User: What surface does this minibinder cover on its target, citrate lyase holo-[acyl-carrier protein] synthase from Negativicutes?

Target: MDTLFSGIEITLQEVLKNKEARAALQRELLAQYKAPIISFTINMPGQVKLSPASRFLHKTGLERLKKSLEAAGLSIHAIQTVENNTGPEAFFSVAAEARLLKKIACQVEDEDEVGRLFDMDVLAMDGVPISRTTLKLPQRKCFICEQVAAVCARSRRHTSAELLAKIKQIIMAVQG

Starting binder: MKEYLKRLSDKELLEIAQDVVKAGLMPVDDAATLIQGHNTEKMPEYDYLYDKLEEAYKEYLKQEGNQ

A model of the two together, with the target as the first chain:
């Protein structure tokens, strides 16, 4: 295994526990700041979610999202990060309409190949995620091929090894 | 087998999913999504995940039988 992707393999129970913890934190932040949330994670295939690769991608996405929100003139109430074996996470509480935040998040996700590895979910005040379909935006593309990501995943077109190799290529291209 | 898996309790399905994930036969993210949707209104959306679980579980049982 490449050291770029080295880390602790997570269990199903750890993933399920993390999903509960994330939902709880999202509710707390909605109540505290009374503003929509951008919940940011990295689309890492396989059972190792926290690695040098995911840390690098997360740092890159944090910088890009913060810059995009600032360029739009939006006020960020808070940025909270969480790091555990289920991977790096971030939560942006932002004083803006949720639909505008979703548009910005999708632009960051769609900017380039690096962005395709970001998962920037926008929750409105009711805690419900805003979908790309609701905004009539194109579905997410697979980061290996031009197929819609959900369709590509269902067809089992790519192995975990192929996915990791592509992620390495994407990271190396960005670093230069 | 797919219809059998769909009728399982949350606990029964979780035990099977844990076994196939530990054996490396099903991606952990797919299993997590399936477990969260099982016995909910989202269950029809995840029919393809029951296909994946069925395939993984059949392979798991084959490997267990060969020991």
């Amino acid at each position: 295994m490449d050291t770029l992707f080295s880390g602790i393999e997570i269990t199903l129970q750890e993933v399920l526990k993390n999903k509960e913890a994330r939902a709880a934190l999202q509710r707390e932040l909605l109540a505290q700041y009374k503003a929509p949330i951008i919940s940011f994670t990295i689309n890492m295939p396989g059972q190792v979610k926290l690695s040098p690769a995911s840390r690098f991608l997360h740092k890159t996405g944090l910088e890009r999202l913060k810059k995009s929100l600032e360029a739009a003139g939006l006020s960020i109430h808070a940025i909270q990060t969480v790091e555990n074996n289920t991977g790096p996470e971030a939560f942006f509480s932002v004083a803006a309409e949720a639909r505008l935040l979703k548009k910005i998040a999708c632009q960051v996700e769609d900017e380039d190949e690096v962005g395709r590895l970001f998962d920037m979910d926008v929750l409105a005040m009711d805690g419900v995620p805003i979908s790309r379909t609701t905004l009539k935006l194109p579905q997410r593309k697979c980061f290996i091929c031009e197929q819609v990501a959900a369709v590509c995943a269902r067809s089992r077109r790519h192995t975990s090894a192929e996915l990791l190799a592509k992620i390495k290529q994407i990271i190396m291209a960005v670093q230069g | 087998m797919k219809e059998y898996l769909k009728r399982l309790s949350d606990k029964e399905l979780l035990e099977i999913a844990q076994d196939v994930v530990k054996a490396g036969l099903m991606p952990v993210d797919d299993a997590a999504t399936l477990i969260q949707g099982h016995n909910t209104e989202k269950m029809p959306e995840y029919d393809y995940l029951y296909d994946k679980l069925e395939e993984a579980y059949k392979e798991y049982l084959k490997q267990e039988g060969n020991q």

Expert: It covers the target's helix bearing L12, V15, L16 and K19, the loop around Q47 and K49, and a patch at R154 and R156. All structures and outcomes here are predicted by a model, not measured.

User: What does the binder mutation A17->Y do in round one?

Expert: It ranks far lower than the start. Alanine, in the binder's second helix, only grazes target L12, and with tyrosine the model finds no reliable pose. There may be no room for a ring.

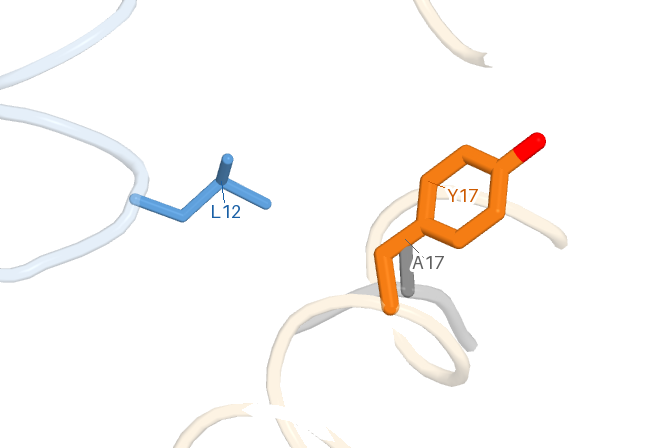
A17->Y near target L12, with the old side chain gray, the new one orange and target residues blue. Each close-up shows one of several predicted models, with close polar atoms joined by dashes; the description keeps to bonds found in a majority of the models.

User: And A32->I, in the binder's third helix?

Expert: This ranks higher and becomes the running best. Alanine touches only target V15, while isoleucine also reaches I10 and Q47, plausibly filling a largely nonpolar gap. The binder shifts too: its D10 gains a salt bridge to target K19, while its V28 leaves target L12 and V15.

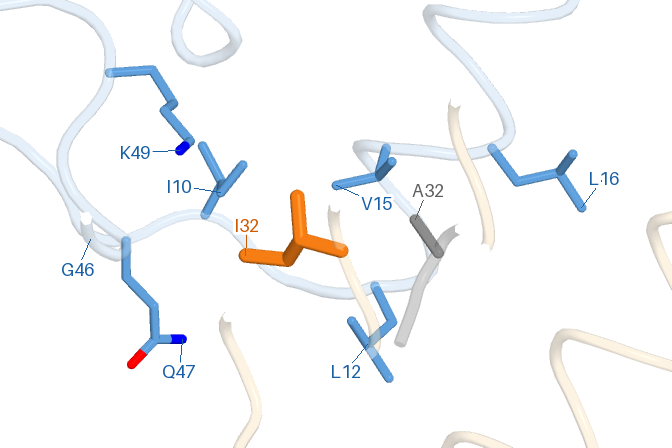
A32->I with target I10, V15 and Q47.

User: How does D10->Y/D30->P fare?

Expert: By the model, it is much less likely to bind. Binder D10 and D30 pair with target K19 and R156 respectively, and without them no dependable pose emerges. Lost charges or a proline straining the third helix could each be responsible.

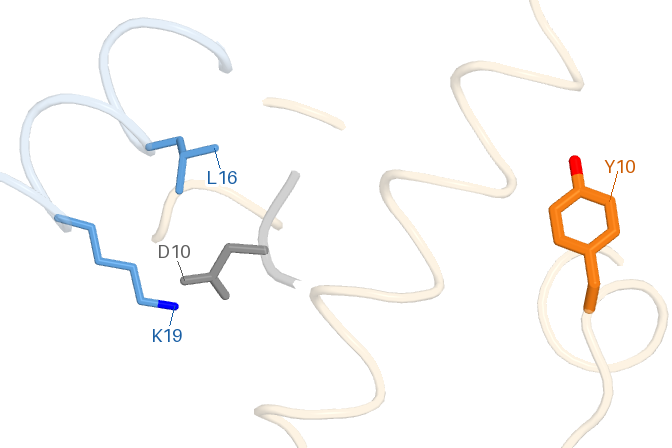
D10->Y overlaid on the earlier pose, beside target L16 and K19.

User: What about K11->V/D29->Y?

Expert: The pair ranks far below the running best. Binder position 11 brushes target L16 before, and L16 and E20 after. Tyrosine 29 adds target P45 to aspartate's contact with G46, and the pose moves. These contacts don't explain the drop.

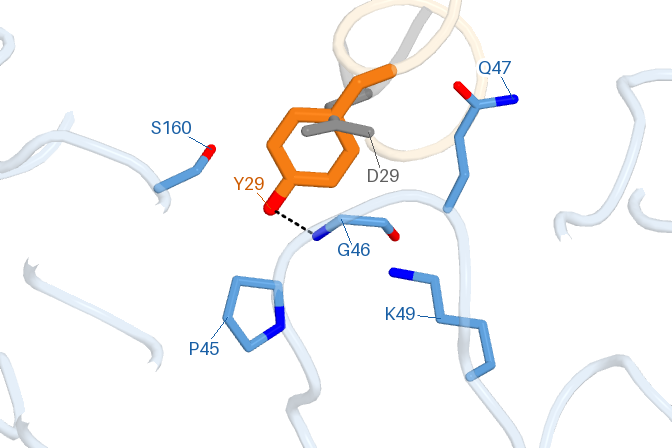
D29->Y with target P45, G46, Q47 and K49.

User: Next is D29->S/I35->T.

Expert: It ranks much lower, with no trustworthy pose. Binder D29 rests on target G46, while binder I35 lies across target L12, V15 and L16, its backbone hydrogen-bonded to K19. Smaller, polar threonine may cover that greasy patch poorly, but either mutation could be at fault.

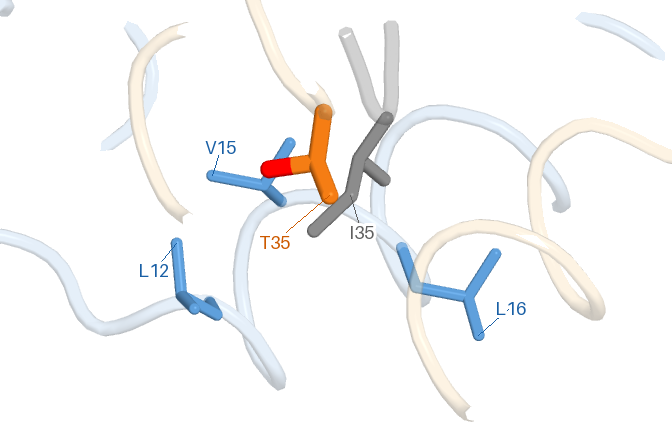
I35->T overlaid on the earlier pose, beside target L12, V15 and L16.

User: What happens with I32->K?

Expert: Binding becomes far less likely, by the model. Lysine keeps isoleucine's contacts with target I10 and V15, adds T11 and L12, and hydrogen-bonds to the I10 backbone, but both it and binder V28 lose target Q47. A charge among nonpolar groups probably costs more than the new contacts repay.

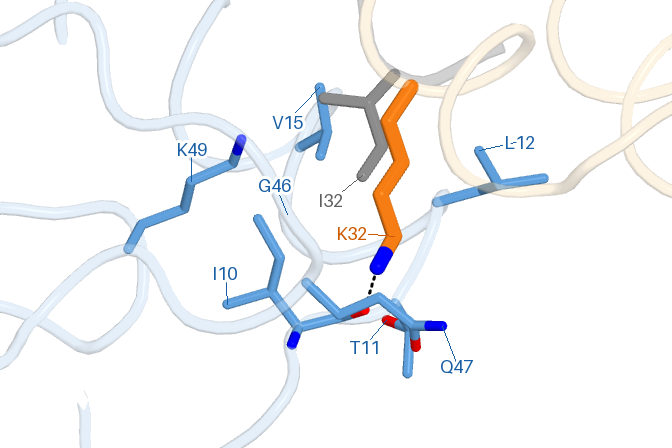
I32->K with target I10, T11, L12, V15 and Q47.

User: And D30->S/I35->E?

Expert: That ranks far lower. Serine cannot keep binder D30's salt bridge to target R156, and glutamate brings a charge to where isoleucine meets target L12, V15 and L16. The model cannot place the binder confidently, and either change might be why.

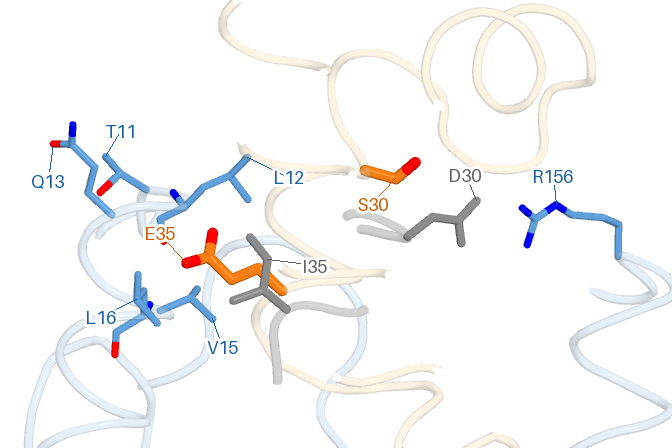
D30->S/I35->E overlaid on the earlier pose, with target L12, V15, L16 and R156.

User: What does I35->W do alone?

Expert: The design falls far down the ranking. Isoleucine's fit against target L12, V15 and L16 gives way to an uncertain pose. Tryptophan is hydrophobic too, so size and shape seem to matter here as well.

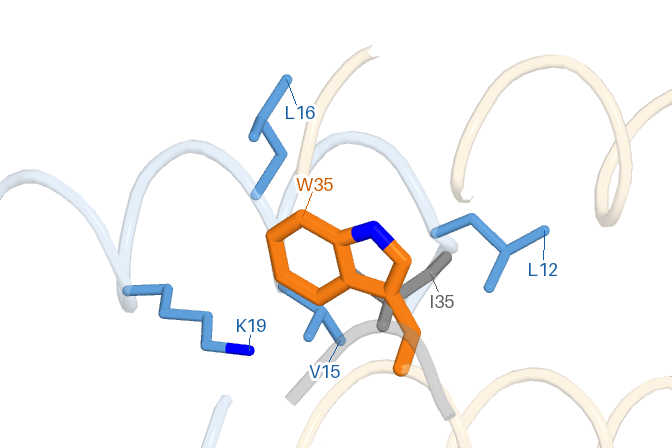
I35->W with target L12, V15, L16 and K19.

User: And D29->T alone?

Expert: It is far less likely to bind, by the model, and has no reliable pose. Binder D29's contact with target G46 hardly explains that. Since every variant replacing this aspartate drops, its charge may matter, given that it pairs with target K49 in the starting design.

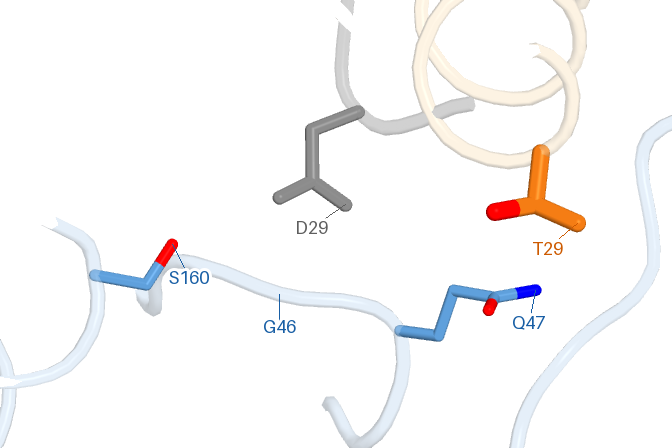
D29->T overlaid on the earlier pose, near target G46, Q47 and S160.

User: How does V28->F do?

Expert: It ranks higher, and the new running best carries it along with A32->I. Valine, in the third helix, touches only target Q47. Phenylalanine adds I10 and L12, probably covering more nonpolar surface. Binder I32 gives up target I10 and Q47, while binder D29 now hydrogen-bonds to the target's G46 backbone and pairs with K49.

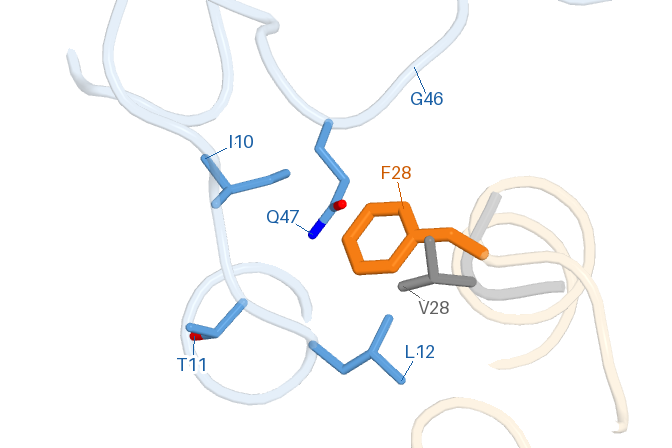
V28->F with target I10, L12 and Q47.

User: What comes of Q36->N/G37->V?

Expert: By the model, this is more likely to bind, so both mutations join the running best. Binder Q36 leans on target V15, whereas the shorter asparagine hydrogen-bonds to target R22. Neither glycine nor valine at 37 has a lasting target contact. The new bond may help, but neither mutation is tested alone.

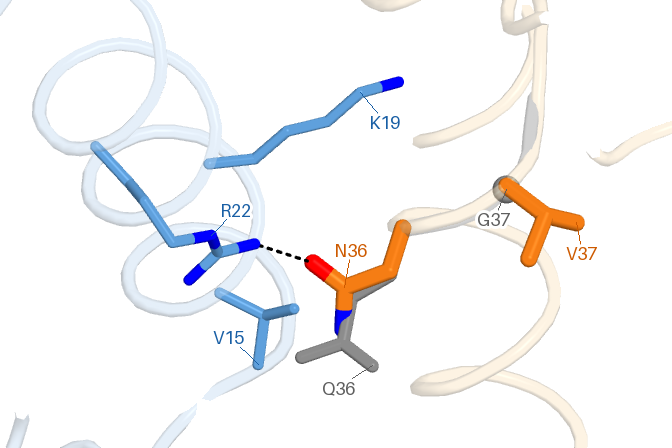
Q36->N/G37->V with target V15, K19 and R22.

User: And F28->T?

Expert: It ranks lower. Threonine keeps target Q47 but loses the ring's contacts with I10 and L12, although binder I32 regains target I10. Like valine, it seems too short to span the patch.

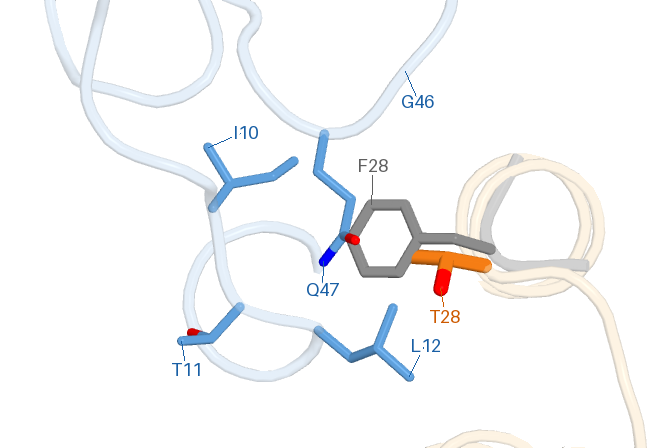
F28->T with target I10, L12 and Q47.

User: What about K52->E, in the binder's fourth helix?

Expert: The ranking is about unchanged, and the running best keeps lysine. Its hydrogen bond to the target's R154 backbone is traded for a glutamate salt bridge to R156, apparently an even exchange.

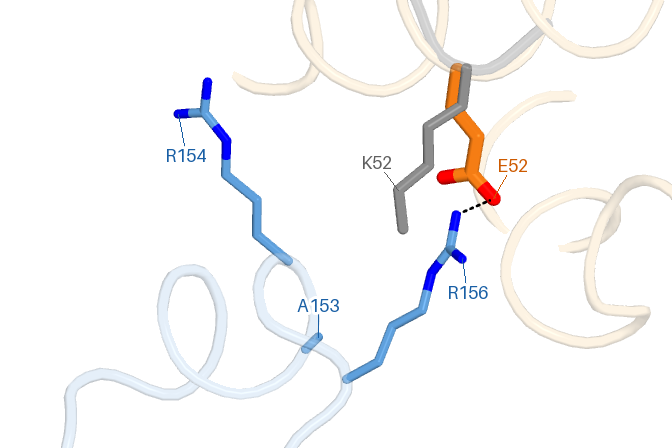
K52->E with target A153, R154 and R156.

User: How does I35->F/N36->T fare?

Expert: It ranks far lower. Phenylalanine keeps target L12, V15 and the backbone bond to K19 but loses L16, and threonine drops the bond to target R22. Binder K42 also leaves target P129. A poorly fitting ring, the missing hydrogen bond or both could be the cause.

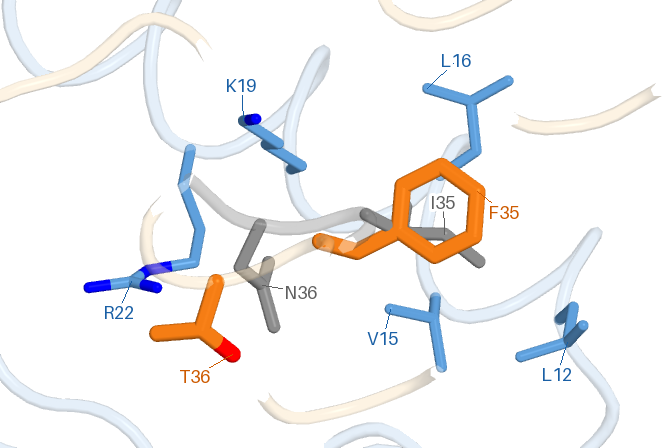
I35->F/N36->T with target L12, V15, L16, K19 and R22.

User: And L14->N/K52->Q?

Expert: This ranks roughly level and is not carried forward. Binder L14 touches target L12, Q13 and L16, while asparagine keeps L16 and hydrogen-bonds to the L12 backbone. Glutamine 52 loses the bond to the target's R154 backbone and only skims R156. Both sites look tolerant, though the effects could cancel.

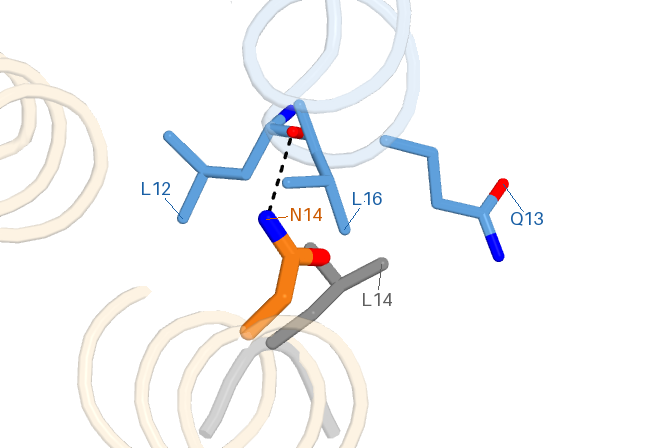
L14->N with target L12, Q13 and L16.

User: Which design is best overall?

Expert: The one carrying V28->F/A32->I/Q36->N/G37->V. It ranks far higher than the start, with a confidently predicted interface.

Final binder: MKEYLKRLSDKELLEIAQDVVKAGLMPFDDAITLINVHNTEKMPEYDYLYDKLEEAYKEYLKQEGNQ

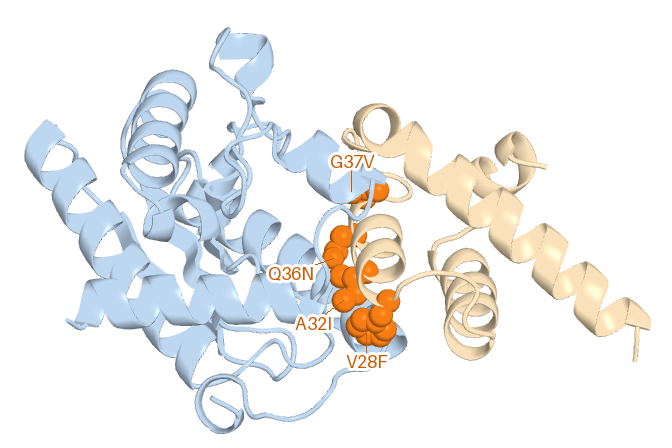
The final complex, with the target pale blue, the binder pale orange and side chains that differ from the start as orange spheres.

User: So what does this target want from a binder?

Expert: The predictions favor a third helix that lays well-fitted nonpolar side chains over target I10, L12, V15 and L16. That means phenylalanine at binder position 28 and isoleucine at 32 and 35.

Around that core, they favor aspartate at binder 29, facing target G46 and K49. The best design also has binder D10 against target K19, binder D30 against target R156 and binder N36 against target R22, though these three are only changed alongside other mutations. Binder 52 appears to accept several polar residues, and binder 14 may accept one too.

The predictions argue against a bulky ring at binder 17, a short side chain at 28, a positive charge at 32, and replacing the binder's D29 or I35.